Designing a nanobody against an ATP-binding protein from Thermomonosporaceae

A tryptophan near the target's C-terminus is the landmark of this site, where a strand lies alongside a helix rich in charged residues. The target is an ATP-binding protein from Thermomonosporaceae, possibly just one domain of it, and the binder is a 126-residue nanobody. All structures and outcomes here are computed predictions of the interface, not measurements.

Target sequence: MGGAVPEVWISAADGCDMVRADAVVMFRMDHTGRLTAQLRDEAKVSVTLLEGSSGSGHPPADFHRRLARAIAELADSSGAHLIRAESTDGAWSWISEAL

Starting nanobody: QVQLQESGGGLVQAGGSLRLSCAASGNVRTISFTGWYRQAPGKERELVASITVSGRTEYADSVKGRFTISRDNAKNTVYLQMNSLKPEDTAVYYCAAGRLSFGGDSPVSESDVQYWGQGTQVTVSS

Co-folded model of the target and the binder:
Amino acid sequence: MGGAVPEVWISAADGCDMVRADAVVMFRMDHTGRLTAQLRDEAKVSVTLLEGSSGSGHPPADFHRRLARAIAELADSSGAHLIRAESTDGAWSWISEAL
Amino acid sequence: QVQLQESGGGLVQAGGSLRLSCAASGNVRTISFTGWYRQAPGKERELVASITVSGRTEYADSVKGRFTISRDNAKNTVYLQMNSLKPEDTAVYYCAAGRLSFGGDSPVSESDVQYWGQGTQVTVSS
């Protein structure tokens, strides 16, 4: 018996790739603000979701925790959704778009 | 840009019902929540009801059990069914829409509203 799985996607940093949220086993955020997702596969492939920076304008230290929260909210929805990071005047958020 | 067009307001006797509609047009795929706010004369605007893309709803305590928010995705329209109306429900009702930011304590906040409707008057006579 297969269940319907909500399609939650996360935009990669370069805007060229989308990652299925249910394929991720770990989020890692480093001190430069770089955020990576490790995928569930034998190669332990990692995808960059946010590039790091040497300057100001880093996302909050808990930004990856907020991503997990966004995934949980959208997982209870119908249809497909894309999550991406947005920074406006130094305020960071995860936003969603219906696909 | 998103435009919100409200309808369904009017005058109704206490105990009656009204159904408000909020039709969204434009780049609606960027909207992650829609809600209804109301403002009575001399009072602050308050959230009445909201619905997120996951279908999660919130209601003001004063309207729970009487009002129901729902969404028709095919029509990009959100409805507020208002039953058992009371004179204290008299207010201008505003449709509001924005993005879920996932950055605060609640996913829905008035500060996250990006688009407002023009408002529709609801008057409940005793």

Residues are numbered sequentially along each chain, not by an antibody scheme. Each mutant is made from the current lead and compared with it. The first lead is the starting nanobody, which the model cannot place reliably on the target.

1. What does V53Y+S54N do in the binder's CDR2? It is predicted to impair binding. Both side chains grow, but neither version has a dependable pose, so no contact explains the loss. The lead is unchanged.

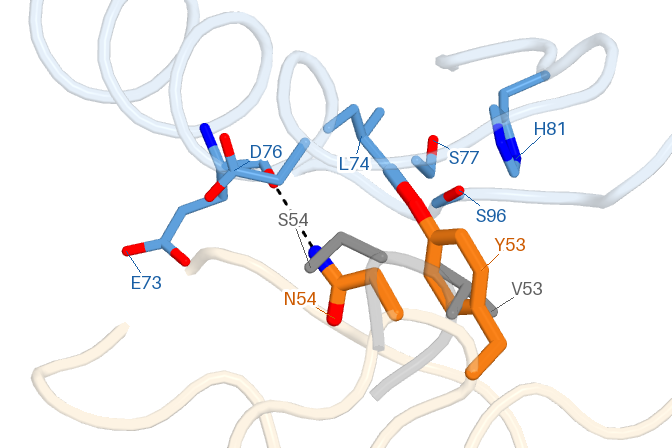
V53Y+S54N near target E73, L74, D76, S77, H81 and S96, with old side chains gray, new ones orange and target residues blue. Dashes in these pictures mark polar contacts in a single prediction; a bond that most other predictions lack is treated as absent in the text.

2. How does G103N in CDR3 fare? Predicted binding stays about level. An amide replaces a flexible glycine without settling the binder on the target, and the replacement is not kept.

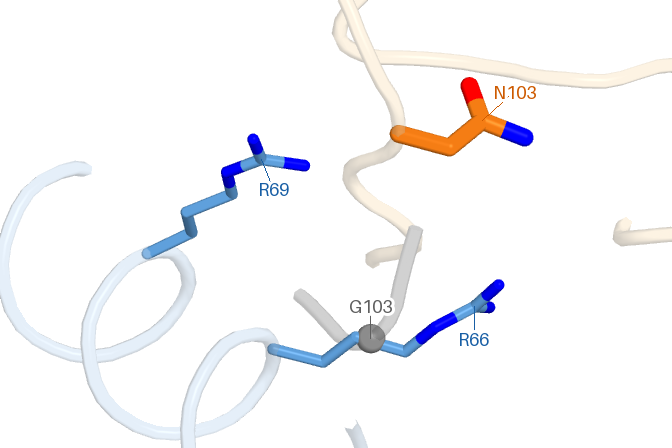
G103N near target R66 and R69, with the old binder overlaid on the new pose.

3. What happens with V53T in CDR2? The model predicts impaired binding, so valine stays. Threonine swaps a methyl for a hydroxyl, which may hint at a preference for nonpolar character, though there are no reliable contacts to confirm it.

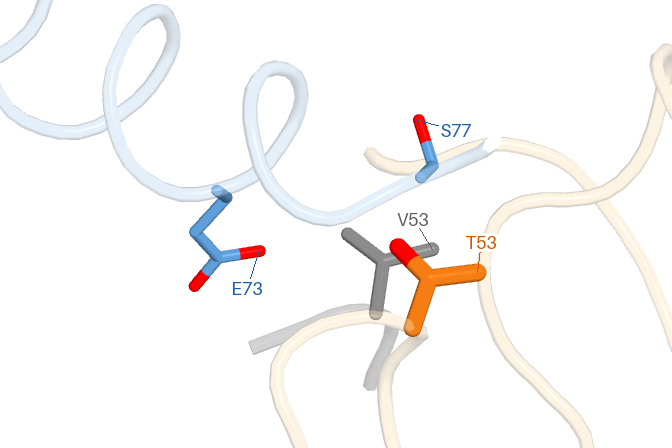
V53T near target E73 and S77, with the old binder overlaid on the new pose.

4. What about G103E, which adds a negative charge to CDR3? It makes little difference to predicted binding. The pose remains uncertain, no salt bridge can be claimed, and the lead stands.

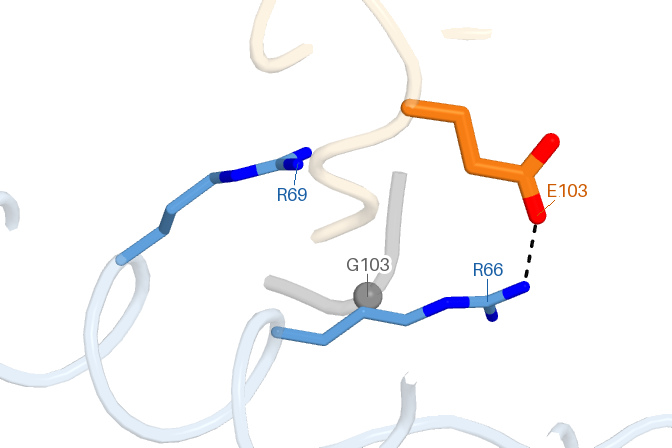
G103E near target R66 and R69, with the old binder overlaid on the new pose.

5. How does CDR1 respond to T30S? Binding is expected to be much the same. Serine keeps the hydroxyl and drops a methyl, the binder still lacks a clear position, and the replacement is set aside.

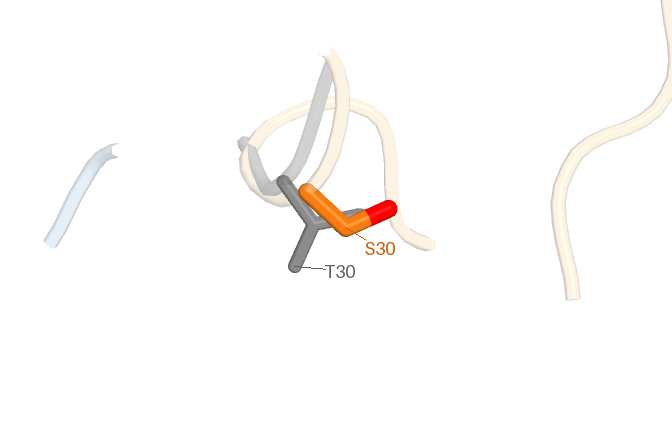
T30S, with the old binder overlaid on the new pose and no target residue close enough to draw.

6. What comes of S32N+G103D, in CDR1 and CDR3? Predicted binding hardly moves. The added amide and acid yield no trustworthy pose, and neither is carried forward.

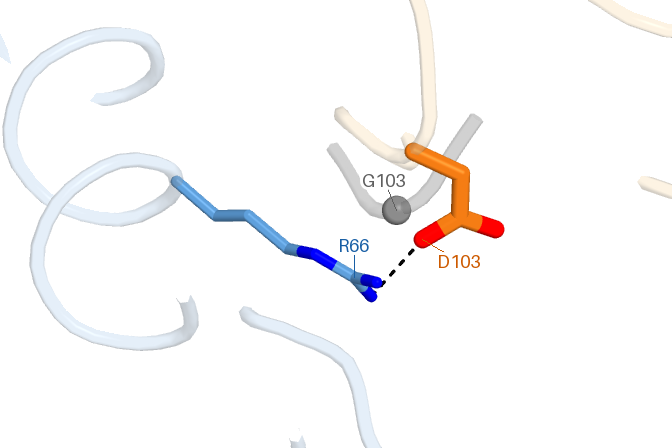
G103D near target R66.

7. And R29K+L100S, in the same two loops? The pair is predicted to impair binding and is dropped. Lysine keeps the positive charge while serine removes a hydrophobic side chain, but without a settled pose the loss cannot be traced to either.

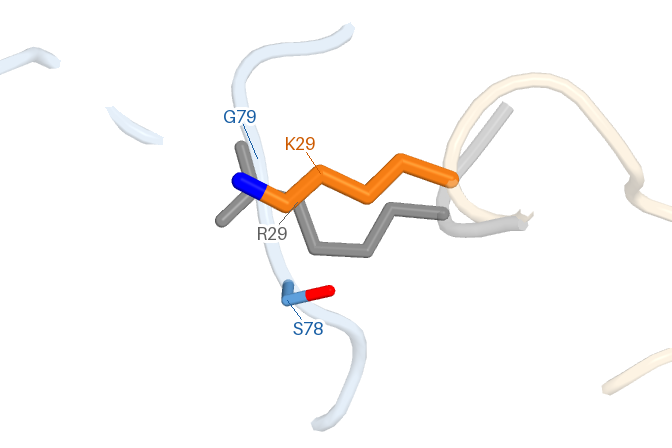
R29K near target S78 and G79, with the old binder overlaid on the new pose.

8. What does R29N do in CDR1? It leaves predicted binding essentially unchanged. The positive charge seems dispensable in this poorly placed binder, but removing it gains nothing, so arginine stays.

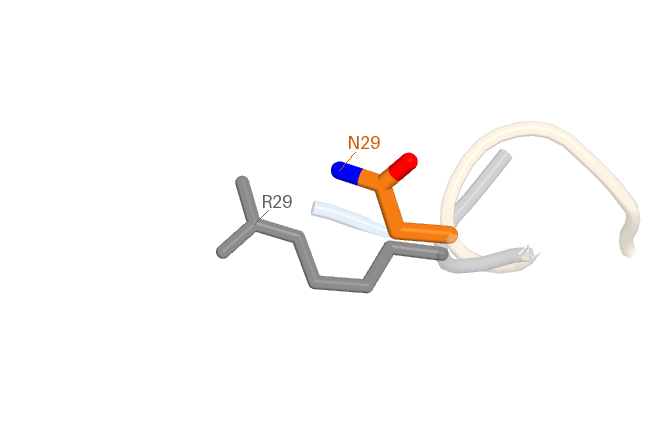
R29N, with the old binder overlaid on the new pose and no target residue close enough to draw.

9. How does R56Y+L100I, in CDR2 and CDR3, compare? Impaired binding is predicted, and the lead holds. One replacement trades a charge for a ring and the other moves a branch closer to the backbone. No firm contacts show which matters.

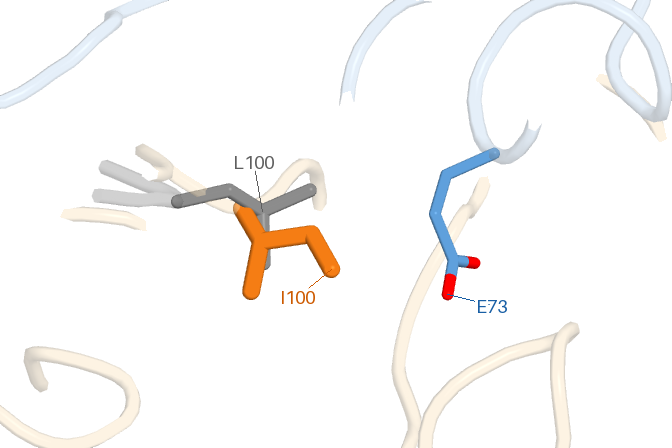
L100I near target E73.

10. What is the effect of S54Q in CDR2? It is predicted to impair binding and is not adopted. A longer side chain may fit poorly here, although the uncertain pose makes that a guess.

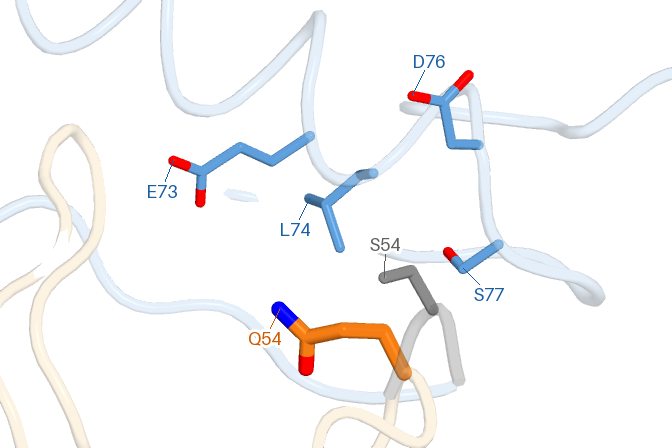
S54Q near target E73, L74, D76 and S77.

11. What follows from R99I+F102N, both in CDR3? The prediction is impaired binding. The loop gives up a charge and an aromatic ring together, and no credible pose separates their effects. Both original residues remain.

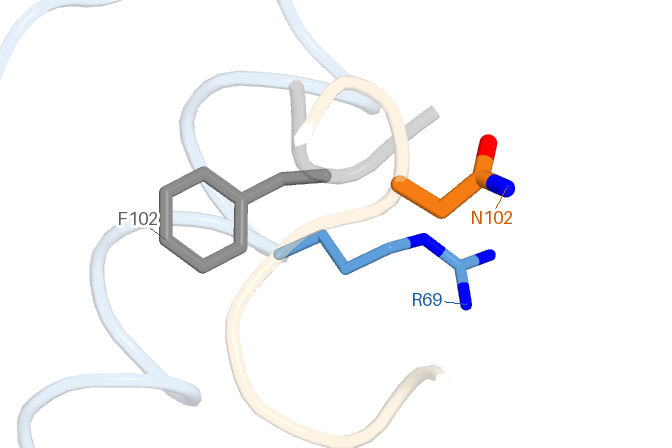
F102N near target R69, with the old binder overlaid on the new pose.

12. How about S54K+R99Y, in CDR2 and CDR3? This mutant is expected to impair binding and is discarded. It moves a positive charge from one loop to the other and adds a ring, but offers no reliable contacts to interpret.

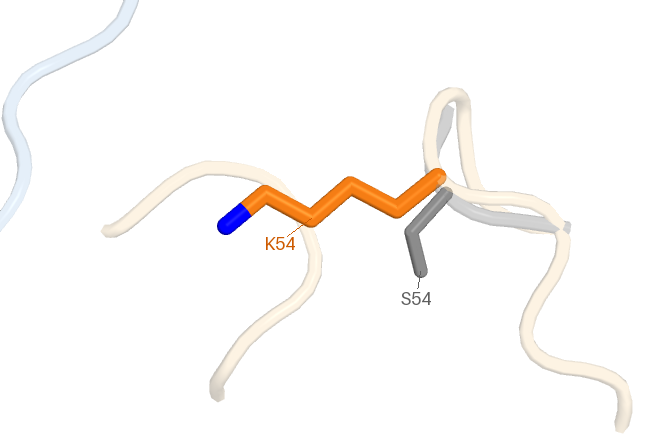
S54K, with the old binder overlaid on the new pose and no target residue close enough to draw.

13. What does S32Y+V53I+S101V, one replacement in each CDR, do? It is predicted to improve binding and becomes the current lead, now with a well-defined pose. Binder Y32 lies against target L74, H81, S96, E97 and A98, and hydrogen-bonds to H81 and the backbone of E97 and A98. Tyrosine suits such a mixed surface, offering a ring for packing and a hydroxyl for polar partners. Binder I53 rests on target S77, and binder V101 on target I95. Since the three arrive together, none can take the credit alone.

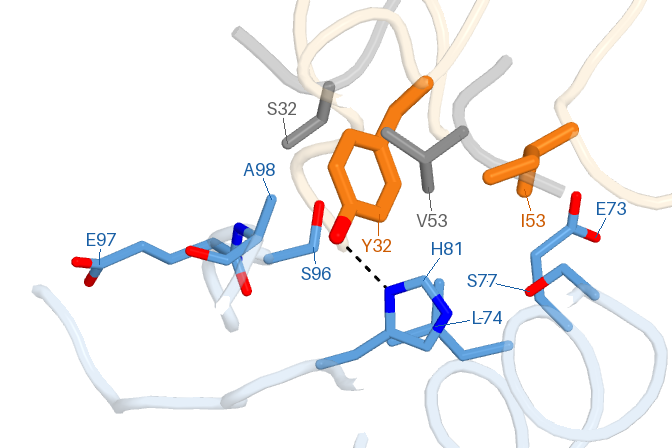
S32Y+V53I near target E73, L74, S77, H81, S96, E97 and A98.

14. What happens with S54A in CDR2? Predicted binding is about the same, and the lead keeps its serine. Binder S54 both touches and hydrogen-bonds to target E73, while alanine retains only the packing. That bond therefore appears to add little. Since every mutant with a larger residue here fared worse, small size may count for more.

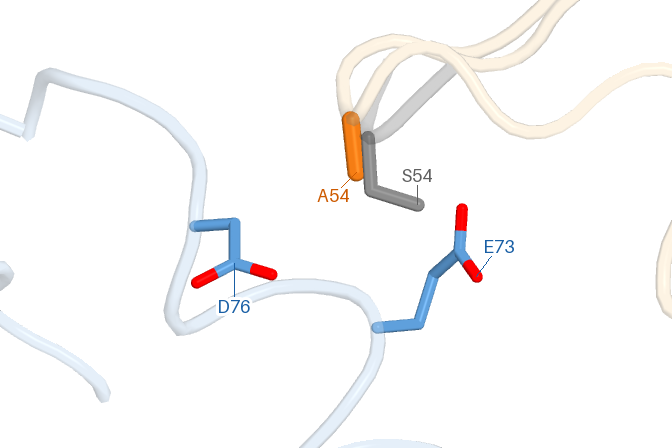
S54A near target E73 and D76.

15. How does Y32A+I53V+G103S, across the three CDRs, fare? There is no clear change in predicted binding, so the lead stays. Binder A32 holds none of the tyrosine's contacts, and V53 only grazes target E73, L74, S77 and H81. Binder S103 loses the glycine's backbone hydrogen bond to target R66, while binder L100 gives up target E73 and S96 and settles against S93. Meanwhile, binder R29 gains hydrogen bonds to the backbone of target A98. The new contacts may offset the losses, which suggests that even the well-connected Y32 is not indispensable.

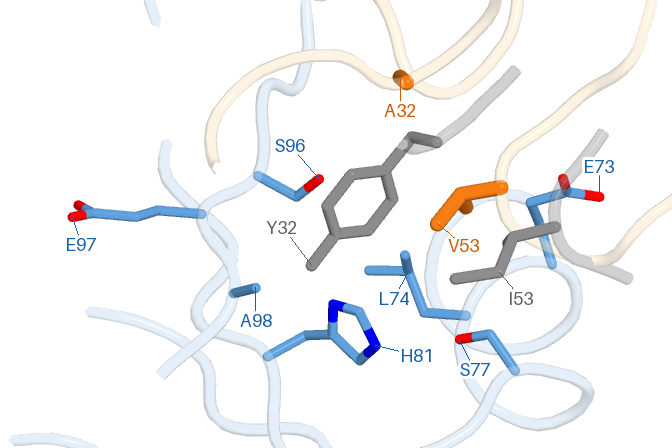
Y32A+I53V near target E73, L74, S77, H81, S96, E97 and A98.

16. What about T52G+L100F+G104L, in CDR2 and CDR3? The combination is predicted to impair binding and is not kept. In the lead, binder T52 hydrogen-bonds to target E73, and binder L100 packs against E73 while its backbone bonds to target S96. Binder G104 just brushes target R66 and R69. The mutant no longer has a dependable pose. The missing hydroxyl or the extra bulk in CDR3 could be responsible.

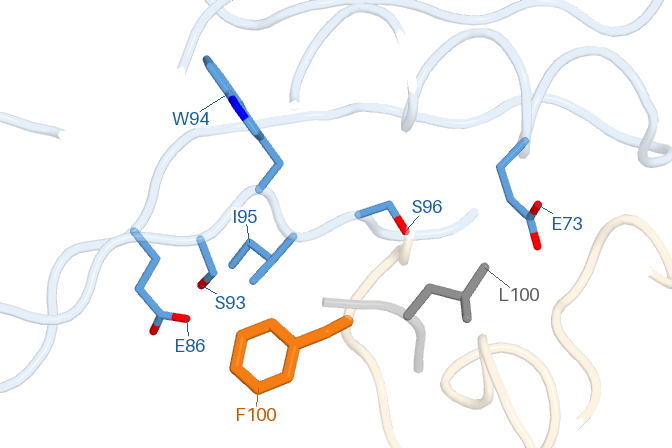
L100F near target E73, E86, S93, W94, I95 and S96.

17. What does F102W do in CDR3? It is predicted to improve binding greatly and becomes the current lead. Binder F102 already sits against target A70, E73 and W94, with a backbone-to-backbone hydrogen bond to W94. Tryptophan preserves all of this and also reaches target L74, I95 and S96. This replacement is made alone, so the gain belongs to it, probably because the larger ring system better fills the space between helix and strand.

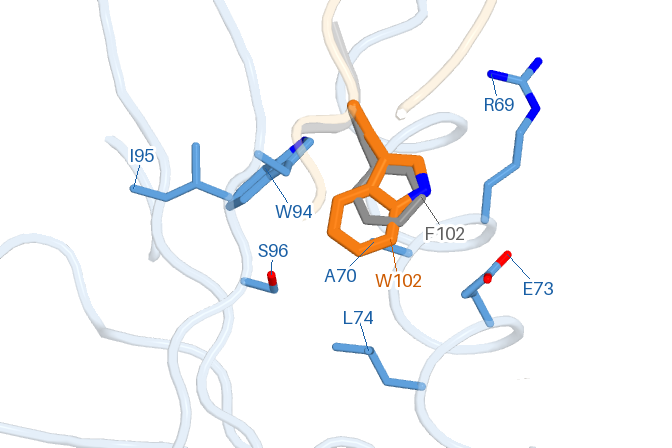
F102W near target R69, A70, E73, L74, W94, I95 and S96.

18. How does E58D+V101S, in CDR2 and CDR3, compare? The model predicts improved binding, and this mutant takes the lead. Binder position 58 has no lasting target contact with either acid. Position 101 returns to serine, trading packing on target I95 for a hydrogen bond to target S93. Binder R99 now lies against target I95, and binder W102 extends to target R69. A slight resettling of CDR3 could explain the gain, but a contribution from E58D cannot be excluded.

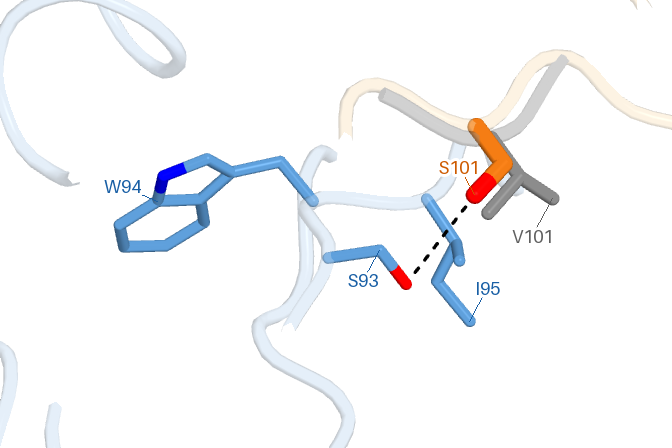
V101S near target S93, W94 and I95.

The best design overall is this mutant, which differs from the start by S32Y+V53I+E58D+F102W. It has a confidently modelled interface and is predicted to bind far better than the starting nanobody.

Final nanobody: QVQLQESGGGLVQAGGSLRLSCAASGNVRTIYFTGWYRQAPGKERELVASITISGRTDYADSVKGRFTISRDNAKNTVYLQMNSLKPEDTAVYYCAAGRLSWGGDSPVSESDVQYWGQGTQVTVSS

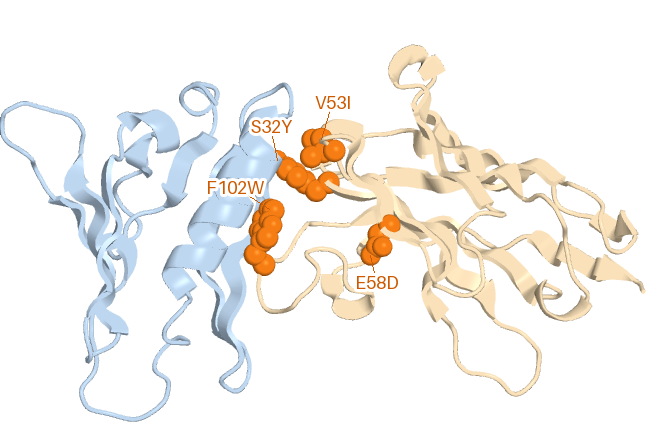
The whole final complex, with the target pale blue, the binder pale orange and side chains that differ from the start as orange spheres.

What does this target want from a binder? Above all, the predictions favor a large aromatic residue at binder position 102, with tryptophan spanning target R69, A70, E73 and L74 on the helix and W94, I95 and S96 on the strand. Around it, CDR3 grips the strand through backbone hydrogen bonds from L100 and W102 to target S96 and W94. Binder S101 bonds to target S93, binder R99 forms a salt bridge with target E86, and the backbone of binder G103 bonds to target R66.

In CDR2, the favored design surrounds target E73 with hydroxyls from T52 and S54 and a positive charge from R56, though alanine serves about as well at 54. Binder position 53 appears to suit a branched nonpolar residue. In CDR1, Y32 covers the patch around target H81 and R29 bonds to the backbone of target L99, but the tyrosine seems replaceable when other contacts shift.

The predictions argue against threonine at binder position 53 and long side chains at 54, although that evidence comes from uncertain poses. They also counsel caution about replacing binder T52, R56, R99 or L100, or adding bulk at G104. Every mutant that did so fared worse, but always with other replacements alongside.